The target is a helicase from Gallibacterium.

Target sequence: MFWSDEEDVISHQYAYFSIKGVQYIIDFSSDPDLIANFTELDSRICEIVAGHHSYTVKFAVREYYEDHHNNKYLFDAPEDHNFGRKDIQQLKEFLEKFLYEHFKQYQVECYCFIAERDSLNRMYRKMCKRRHLLLADFEPIYGLGNEQNCFIIKTPLYKER

Starting antibody Fv, numbered sequentially along each chain: VH: QVQLVQSGAEVKKPGSSVKVSCKASGGSFRYYPIHWVRQAPGQGLEWIGRIYAGYGKTNYNQKFKGRATITADKSTSTAYMELSSLRSEDTAVYYCARPHDFTTSGLAYWGQGTLVTVSS VL: QIQLTQSPSSLSASVGDRVTITCSASSSRRYMYWYQQKPGKAPKAWIYYTKKLASGVPSRFSGSGSGTDYTLTISSLQPEDFATYYCQQTQGKTYTFGGGTKVEIK

Computed backbone of the complex, before any changes:
């Protein structure tokens, strides 16, 4: 179930989930200026997304996303958690499920995202290589950008031109 | 904690250049852009450009293209803005700023500003 | 390039007044960002995504708008609200600020 800011021309949807008492937000945006930022990082990105219905995707600890007074960097790991392998697996499952549900509802052709720390980059690369069955027909493209931390996922609706 | 600390005020003659520094702390310098915004006395805010330090990519306001050069040094987490061929109209406070992340446009963190005075 | 026209350029108001500041964009379909700036200080992010208040911003502030017309409203002006407010938008790689609205004590 996604919440959105109604009445905006640029579609923006988000959802909340919890792991071990830490609340997260996943955020989807169709803002073409954010897509344009990705195309500046690698010419291959422009070739892939041009003319296609595209969204950017990110997730963060909800408190850090919504409350700027706490001086935390947006993508910092939450305080007071002791995440192990099981918790990381649960995180991956939430992210993949929300991506699939968003695709079904909004009929998206491309998702773009960027890993803004090394541990996220490693996690996203593993997710691209070992995708959930729900994403079997999705085509991930990773290693984009000079820092090799940009990712695109082509959905089953993506058609080559 | 995210903090942007800029170099001190400068007085310059017309025709010269100035280079302002912005040292970032509290976060991964290579993963977010640093923007430069100036404000002439009694005037509004004017965007100069930005740099993505990890990628080396820059974008400039067309008004400043050819005169402004934005660079970054990852080893010191410092961004620089150099403005050449200075005129009296370039007298302003120069700010560095950054968003929360790559996919957010609002400028959440600002340096304290650097006054550059151009006079003969 | 997007042009942002703020009005009024300045206004005088008393503590307790309702204040409305407008920002008109030359093209539409964007979120609007707002900043507060006090003399001698750097701007502070104030409102994100048209409506979302930045951390620490009092609830008497609100934002609204869509298309080309956006507003920042202060429901009951307080002494600490006397400042200049700027709107801001992006188009592709370019950032644009409005000219500012100075809110002064009457």
């Amino acid at each position: 179930m996604f919440w959105s800011d109604e009445e905006d021309v640029i579609s923006h949807q988000y959802a909340y989930f919890s792991i071990k008492g830490v609340q997260y937000i996943i955020d989807f945006s169709s803002d073409p200026d954010l897509i344009a930022n990705f195309t500046e990082l690698d010419s291959r990105i422009c070739e892939i997304v041009a003319g296609h219905h595209s969204y950017t995707v990110k997730f963060a600890v909800r408190e850090y996303y919504e409350d700027h007074h706490n001086n935390k960097y947006l993508f910092d790991a939450p305080e007071d958690h002791n995440f192990g392998r099981k918790d990381i697996q649960q995180l991956k499952e939430f992210l993949e499920k929300f991506l699939y549900e968003h695709f079904k509802q909004y009929q998206v052709e491309c998702y773009c995202f960027i890993a803004e720390r090394d541990s996220l980059n490693r996690m996203y690369r593993k997710m691209c290589k070992r995708r959930h069955l729900l994403l079997a027909d999705f085509e991930p493209i990773y290693g984009l950008g000079n820092e090799q931390n940009c990712f695109i996922i082509k959905t089953p609706l993506y058609k080559e031109r | 904690q995210v903090q942007l600390v800029q170099s001190g005020a400068e007085v310059k003659k017309p025709g010269s250049s100035v280079k302002v520094s912005c040292k970032a702390s509290g976060g991964s310098f290579r993963y977010y852009p640093i923007h430069w915004v100036r404000q002439a006395p009694g005037q509004g805010l004017e965007w100069i450009g930005r740099i993505y330090a990890g990628y080396g990519k820059t974008n400039y306001n067309q008004k400043f293209k050819g005169r402004a050069t934005i660079t970054a040094d990852k080893s010191t987490s410092t961004a620089y803005m150099e403005l050449s061929s200075l005129r009296s109209e370039d007298t302003a406070v120069y700010y560095c700023a950054r968003p929360h992340d790559f996919t957010t446009s609002g400028l959440a963190y600002w340096g304290q500003g650097t006054l550059v005075t151009v006079s003969s | 390039q997007i042009q942002l026209t703020q009005s009024p350029s300045s206004l005088s108001a008393s503590v307790g007044d309702r204040v409305t500041i407008t920002c008109s964009a030359s093209s539409s379909r964007r979120y609007m960002y707002w900043y507060q700036q006090k003399p001698g200080k750097a701007p502070k992010a104030w409102i994100y995504y048209t409506k979302k208040l930045a951390s620490g911003v009092p609830s008497r502030f609100s934002g609204s708008g869509s298309g080309t017309d956006y507003t920042l409203t202060i429901s009951s002006l307080q002494p600490e609200d006397f400042a200049t407010y700027y709107c801001q938008q992006t188009q592709g790689k370019t950032y644009t600020f409005g000219g500012g609205t100075k809110v002064e004590i009457k």

All structures here are computer models, and every effect on binding is predicted from them rather than measured.

## Step 1: Heavy-chain Gly54 to Val

The starting design is the first template, the best design so far against which a swap is judged. Its heavy-chain Gly54, in CDR-H2, only grazes target Glu147. What happens with Val here?

Prediction: The variant is expected to bind far worse, and the template keeps Gly. No reliable pose emerges, so contacts cannot explain the result. The loop may need glycine's flexibility or lack room for a branched side chain.

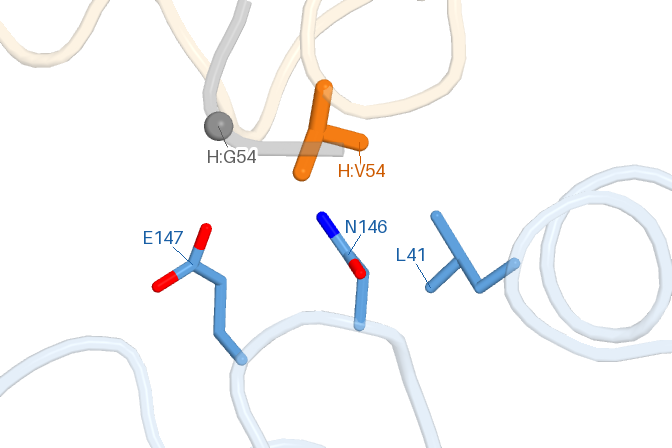
Heavy-chain Gly54 to Val, with the old residue gray, the new one orange, and target Leu41, Asn146 and Glu147 blue. Dashes in these pictures mark polar contacts in a single prediction; a bond that most other predictions lack is treated as absent in the text.

## Step 2: Heavy-chain Thr103 to Phe

Heavy-chain Thr103, in CDR-H3, rests against target Phe38 and hydrogen-bonds to target Lys58 through both backbone and side chain. How does Phe compare?

Prediction: The modelled interface improves, and Phe103 joins the template. It contacts target Leu34, Phe38, Thr56, Lys58, Phe75 and Ile114. Filling this largely hydrophobic pocket probably outweighs the lost hydrogen bonds to Lys58, including one from heavy-chain Thr104.

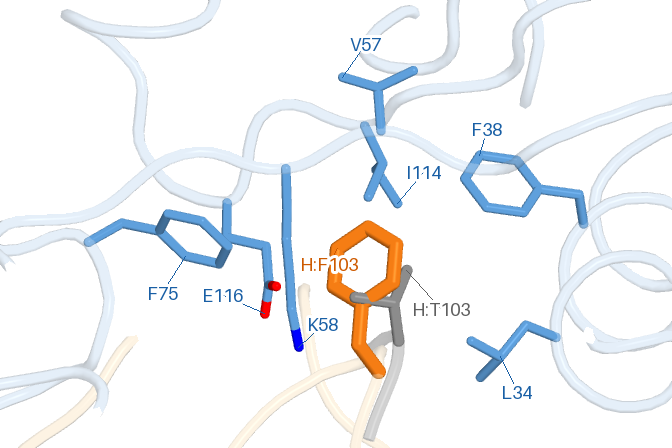
Heavy-chain Thr103 to Phe among target Leu34, Phe38, Lys58, Phe75 and Ile114.

## Step 3: Heavy-chain Pro33 to Phe

Heavy-chain Pro33, in CDR-H1, has no lasting contact with the target. Does a swap to Phe matter?

Prediction: This design is predicted to bind better and becomes the template. Phe33 lies against target Asn37, and heavy-chain Asn59 gains a hydrogen bond to target Glu40. The benefit could come from these contacts or from releasing proline's constraint on the backbone.

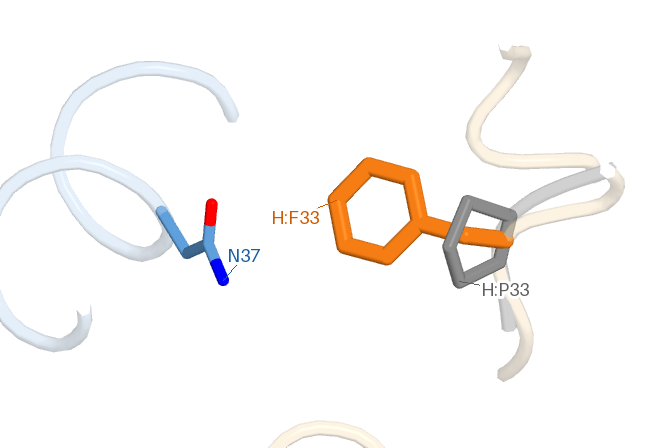
Heavy-chain Pro33 to Phe beside target Asn37.

## Step 4: Heavy-chain Asp101 to Thr

In CDR-H3, heavy-chain Asp101 touches target Leu74 and sits near another negative charge, target Glu116. What does neutral Thr do?

Prediction: The modelled interface deteriorates, so Asp stays. Thr still touches Leu74 and removes the like-charge pairing, while light-chain Arg30 and Lys51 gain salt bridges to target Asp33 and Glu7, respectively. These contacts do not account for the decline.

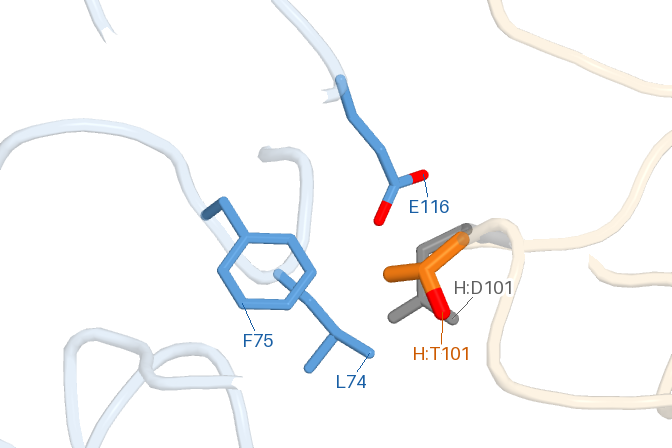
Heavy-chain Asp101 to Thr near target Leu74, Phe75 and Glu116.

## Step 5: Heavy-chain Asp101 to Trp

Heavy-chain Asp101 still lies on target Leu74, close to target Glu116. What if it becomes the much larger Trp?

Prediction: Binding is predicted to be worse, and the swap is dropped. Trp reaches target Lys58 and Phe75, and the pose shifts. Light-chain Tyr31 gains hydrogen bonds to target Asp31 and Asp33, but backbone hydrogen bonds vanish between heavy-chain Gly27 and target Tyr73, and between heavy-chain Phe102 and target Glu116. Heavy-chain Phe103 also leaves target Phe75, suggesting that the bulky ring displaces its neighbours.

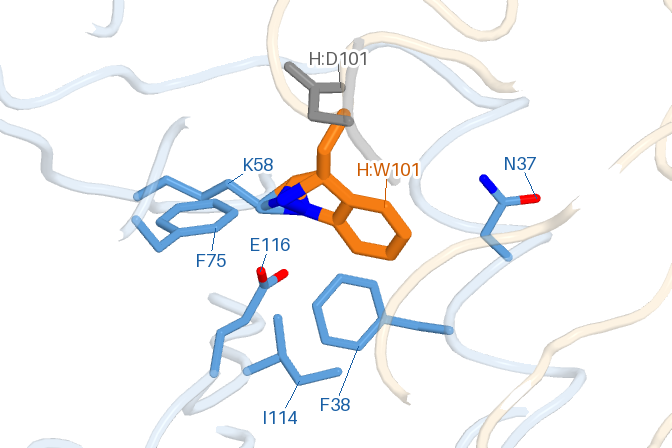
Heavy-chain Asp101 to Trp near target Lys58, Phe75 and Glu116, with the old binder laid onto the new pose.

## Step 6: Heavy-chain Ser105 to Ile

Heavy-chain Ser105, also in CDR-H3, makes no consistent target contact. How does the design fare with Ile?

Prediction: The modelled interface improves, and Ile105 is carried forward. It packs against target Leu34, plausibly extending the loop's hydrophobic surface. Heavy-chain Phe103 also settles against Leu34 and gains a backbone hydrogen bond to target Lys58, while giving up packing on Lys58 and target Phe75. Heavy-chain Asp101 now touches Lys58.

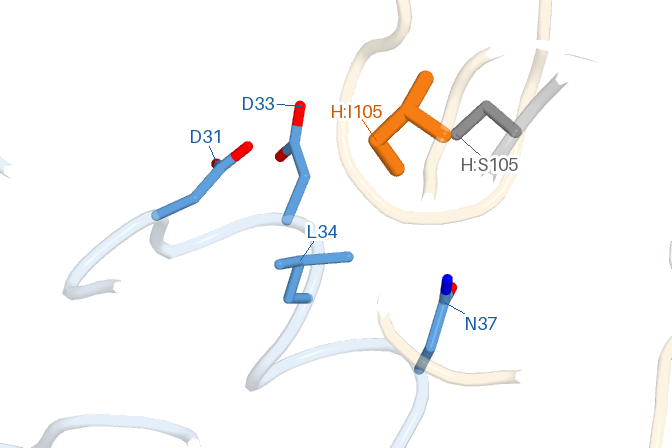
Heavy-chain Ser105 to Ile with target Asp31, Asp33, Leu34 and Asn37.

## Step 7: Heavy-chain Phe103 to Tyr

Heavy-chain Phe103 now sits among target Leu34, Phe38, Thr56, Cys112, Phe113 and Ile114, its backbone bonded to target Lys58. What does Tyr's extra hydroxyl change?

Prediction: Computed binding is about the same, and the template retains Phe. Tyr occupies much the same pocket and hydrogen-bonds to the backbone of target Val57 and Ile114, but heavy-chain Asp101 and Thr104 lose contacts with Lys58. The gains and losses seem to balance, with either ring suiting the pocket.

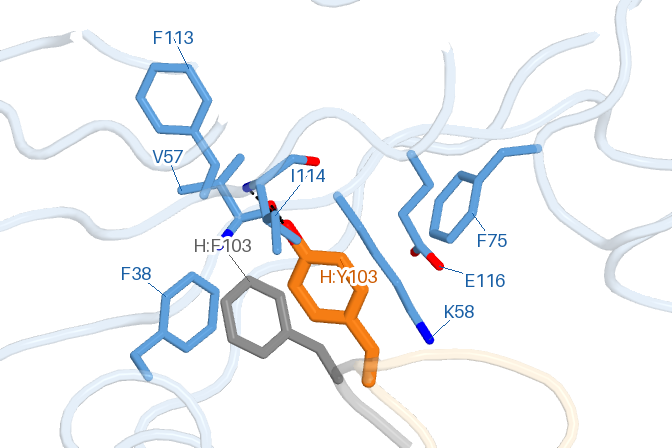
Heavy-chain Phe103 to Tyr among target Phe38, Val57, Lys58, Phe75 and Ile114.

## Step 8: Light-chain Lys93 to Thr

Light-chain Lys93, in CDR-L3, lies against target Glu40 and forms a salt bridge with it. What follows from a swap to short, uncharged Thr?

Prediction: The variant is predicted to bind better, so Thr93 enters the template. It packs against Ala36 and Glu40 on a target helix. Farther away, heavy-chain Tyr55 gains contacts with target Gly145, Glu147 and Asn149, although heavy-chain Gly54 and Lys57 lose their bonds to target Asn146 and Glu40. A compact fit on the helix may be worth more than the salt bridge.

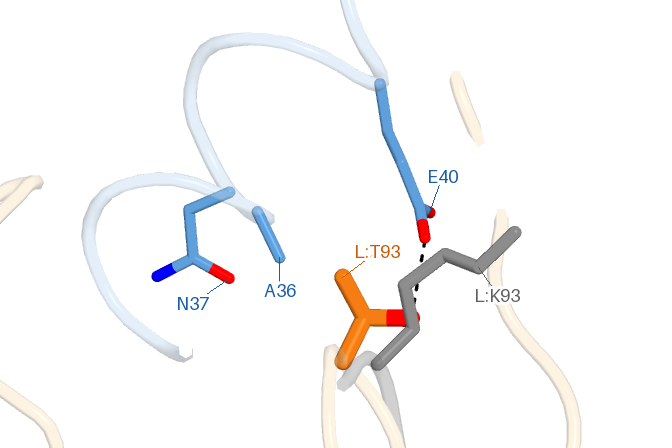
Light-chain Lys93 to Thr beside target Ala36, Asn37 and Glu40.

## Step 9: Heavy-chain Phe103 to Pro

Heavy-chain Phe103 contacts target Leu34, Phe38, Thr56, Phe113 and Ile114, and keeps its backbone bond to target Lys58. How does Pro behave here?

Prediction: The modelled interface deteriorates, and Phe remains. Pro touches target Tyr65 and His68 instead of the pocket, and heavy-chain Tyr55 loses the contacts it has just gained. Proline is smaller and has no backbone NH to donate, so it probably both underfills the pocket and reshapes the loop.

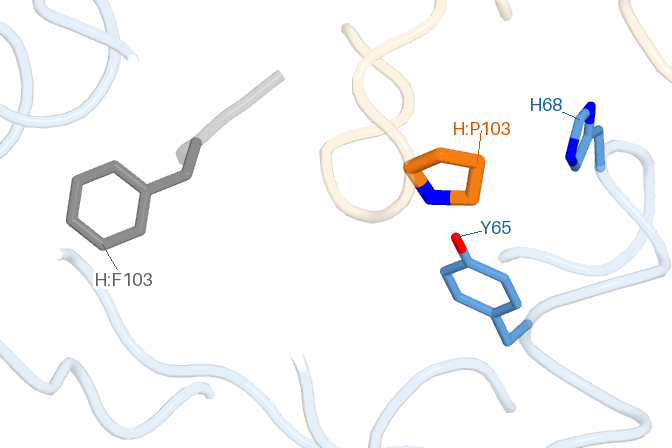
Heavy-chain Phe103 to Pro near target Tyr65 and His68, with the old binder superimposed on the new pose.

## Step 10: Heavy-chain Phe33 to Asn

Heavy-chain Phe33 leans on target Asn37. What is the effect of a smaller, polar Asn?

Prediction: The modelled interface holds roughly level, and Phe stays in the template. Asn33 has no persistent target contact, though light-chain Thr93 now touches Asn37. Since the ring is dispensable, the gain in step 3 may owe more to removing Pro than to adding Phe.

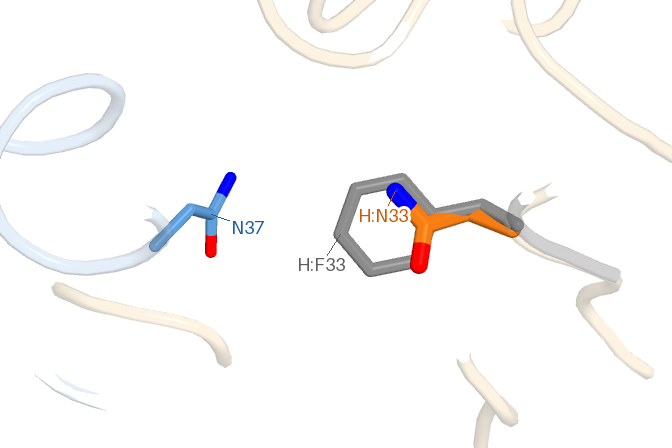
Heavy-chain Phe33 to Asn next to target Asn37.

## Step 11: Light-chain Ser55 to Gly

Light-chain Ser55, in CDR-L2, touches and hydrogen-bonds to target Asp67, and its backbone bonds to target His69. What happens when Gly removes the side chain?

Prediction: Expected binding hardly changes, and Ser is kept. Gly only brushes His69, so these hydrogen bonds appear to add little, perhaps because water can replace them.

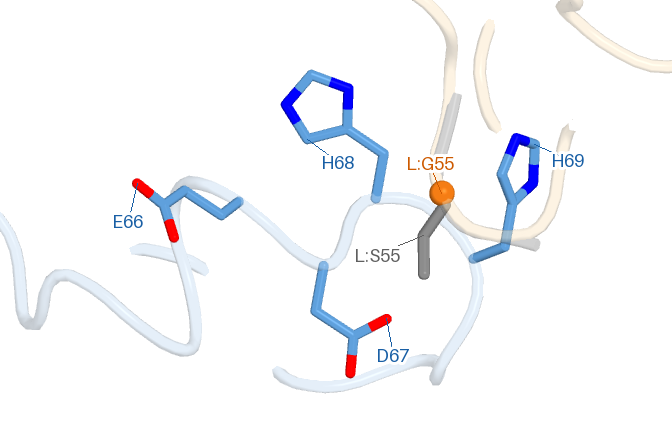
Light-chain Ser55 to Gly with target Glu66, Asp67, His68 and His69.

## Step 12: Light-chain Gly92 to Leu

Light-chain Gly92, in CDR-L3, hydrogen-bonds through its backbone to target Asp33. Does Leu make a difference?

Prediction: The two designs are predicted to bind about equally, leaving the template as it is. Leu preserves the backbone bond and adds contact with target Ala36. There seems to be room for a side chain but little reward for one.

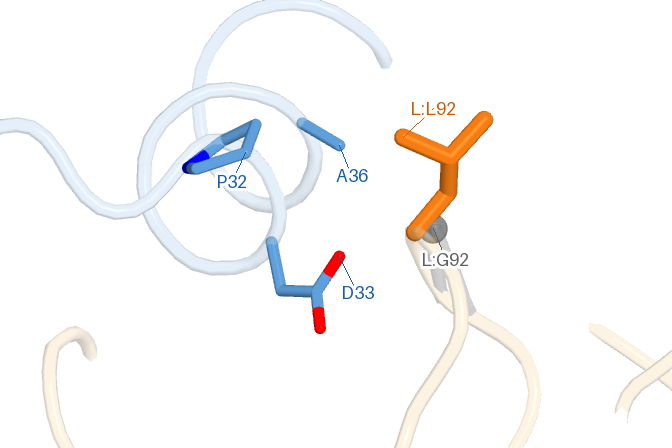
Light-chain Gly92 to Leu near target Pro32, Asp33 and Ala36.

## Step 13: Heavy-chain Asp101 to Trp

In the current template, heavy-chain Asp101 touches target Lys58, Leu74 and Phe75 and forms a salt bridge with Lys58, still near target Glu116. How does Trp fare in this setting?

Prediction: Once again the modelled interface deteriorates, and Asp is retained. Trp keeps those packing partners and adds target Tyr65, but cannot form the salt bridge. Heavy-chain Phe33 and Tyr55 also lose contacts. Together with the Thr result, this suggests a preference for a small acidic residue near Lys58, although the earlier template lacks that bridge.

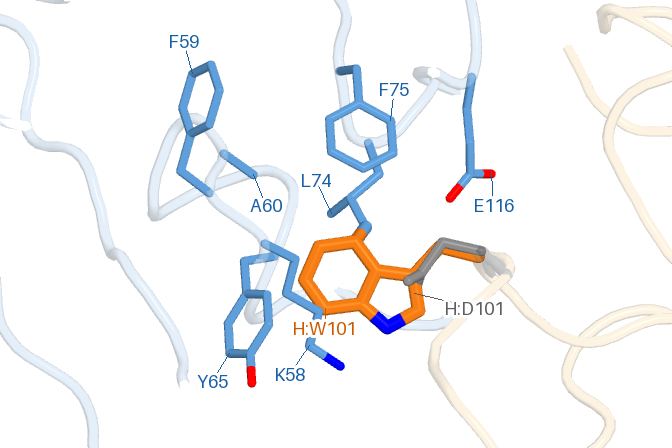
Heavy-chain Asp101 to Trp among target Lys58, Tyr65, Leu74, Phe75 and Glu116.

## Step 14: Heavy-chain Tyr52 to Trp

Heavy-chain Tyr52, in CDR-H2, rests on target Leu41 and Ile114. What does Trp's broader ring do?

Prediction: This variant is predicted to bind worse and is set aside. Trp touches the same two residues, but heavy-chain Tyr55 trades its contacts with target Glu147 and Asn149 for a hydrogen bond to the Leu41 backbone. Light-chain Arg30 also loses a hydrogen bond to target Ser30. The extra bulk may nudge Tyr55 out of place.

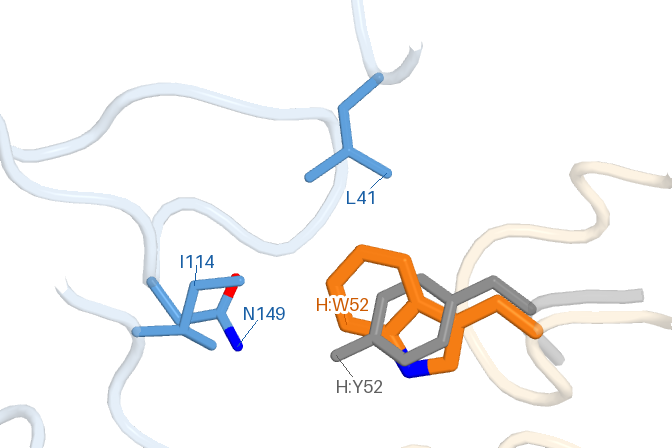
Heavy-chain Tyr52 to Trp beside target Leu41, Ile114 and Asn149.

## Step 15: Light-chain Tyr31 to His

Light-chain Tyr31, in CDR-L1, contacts target Asp8 and Asp31, with a hydrogen bond to Asp8. How does His compare?

Prediction: The modelled interface is about as good as before, and Tyr stays. His touches target Asp8 and Ile10, while light-chain Arg30 takes over from light-chain Arg29 in a salt bridge to target Asp33. The loop appears able to exchange one set of contacts for a comparable one.

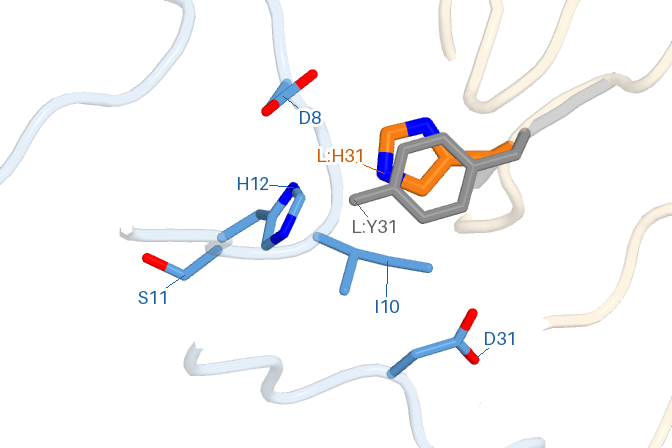
Light-chain Tyr31 to His with target Asp8, Ile10, His12 and Asp31.

## Step 16: Light-chain Lys51 to Tyr

Light-chain Lys51, in CDR-L2, lies against target Glu7 in a salt bridge. What comes of a swap to Tyr?

Prediction: Computed binding is essentially unchanged, so Lys remains. Tyr packs against target Asp5 and Glu7 and hydrogen-bonds to Asp5, which plausibly offsets the lost charge pair.

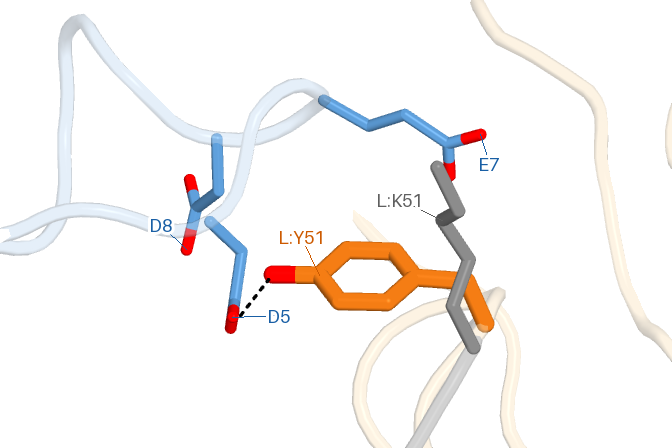
Light-chain Lys51 to Tyr near target Asp5, Glu7 and Asp8.

## The resulting design

The best design of the series carries heavy-chain Pro33 to Phe, Thr103 to Phe and Ser105 to Ile, together with light-chain Lys93 to Thr. It is predicted to bind far better than the start, and its interface is modelled with confidence.

Final sequence: VH: QVQLVQSGAEVKKPGSSVKVSCKASGGSFRYYFIHWVRQAPGQGLEWIGRIYAGYGKTNYNQKFKGRATITADKSTSTAYMELSSLRSEDTAVYYCARPHDFFTIGLAYWGQGTLVTVSS VL: QIQLTQSPSSLSASVGDRVTITCSASSSRRYMYWYQQKPGKAPKAWIYYTKKLASGVPSRFSGSGSGTDYTLTISSLQPEDFATYYCQQTQGTTYTFGGGTKVEIK

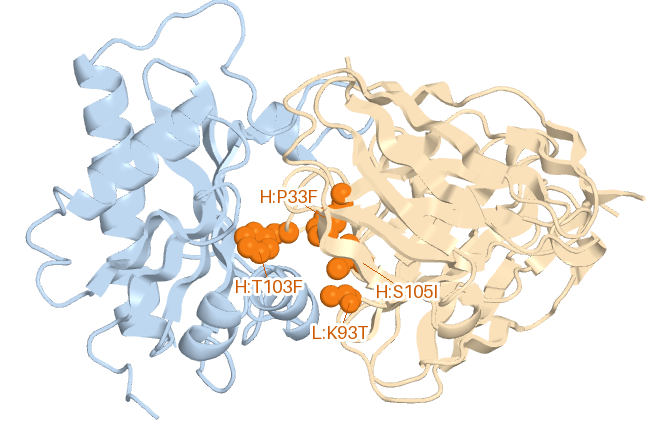
The whole final complex, with the target pale blue, the binder pale orange and the side chains that differ from the start as orange spheres.

## What this target wants

The predictions favor a hydrophobic CDR-H3 against the target surface formed by Leu34, Phe38, Leu41 and Ile114. That means an aromatic ring, Phe or Tyr, at heavy-chain 103 and a nonpolar side chain such as Ile at heavy-chain 105. Heavy-chain Phe102 shares this surface, though no swap tests it. At heavy-chain 101, beside target Lys58, Asp is preferred despite the nearby target Glu116.

Around this core, the models favor Gly at heavy-chain 54, Tyr at heavy-chain 52, Phe or Asn at heavy-chain 33, and compact Thr over Lys at light-chain 93. Light-chain positions 31, 51, 55 and 92 each tolerate the one alternative tried, with no clear gain.

For predicted binding, the heavy-chain choices to avoid are Pro at 33 or 103, Thr or Trp at 101, Trp at 52 and, above all, Val at 54.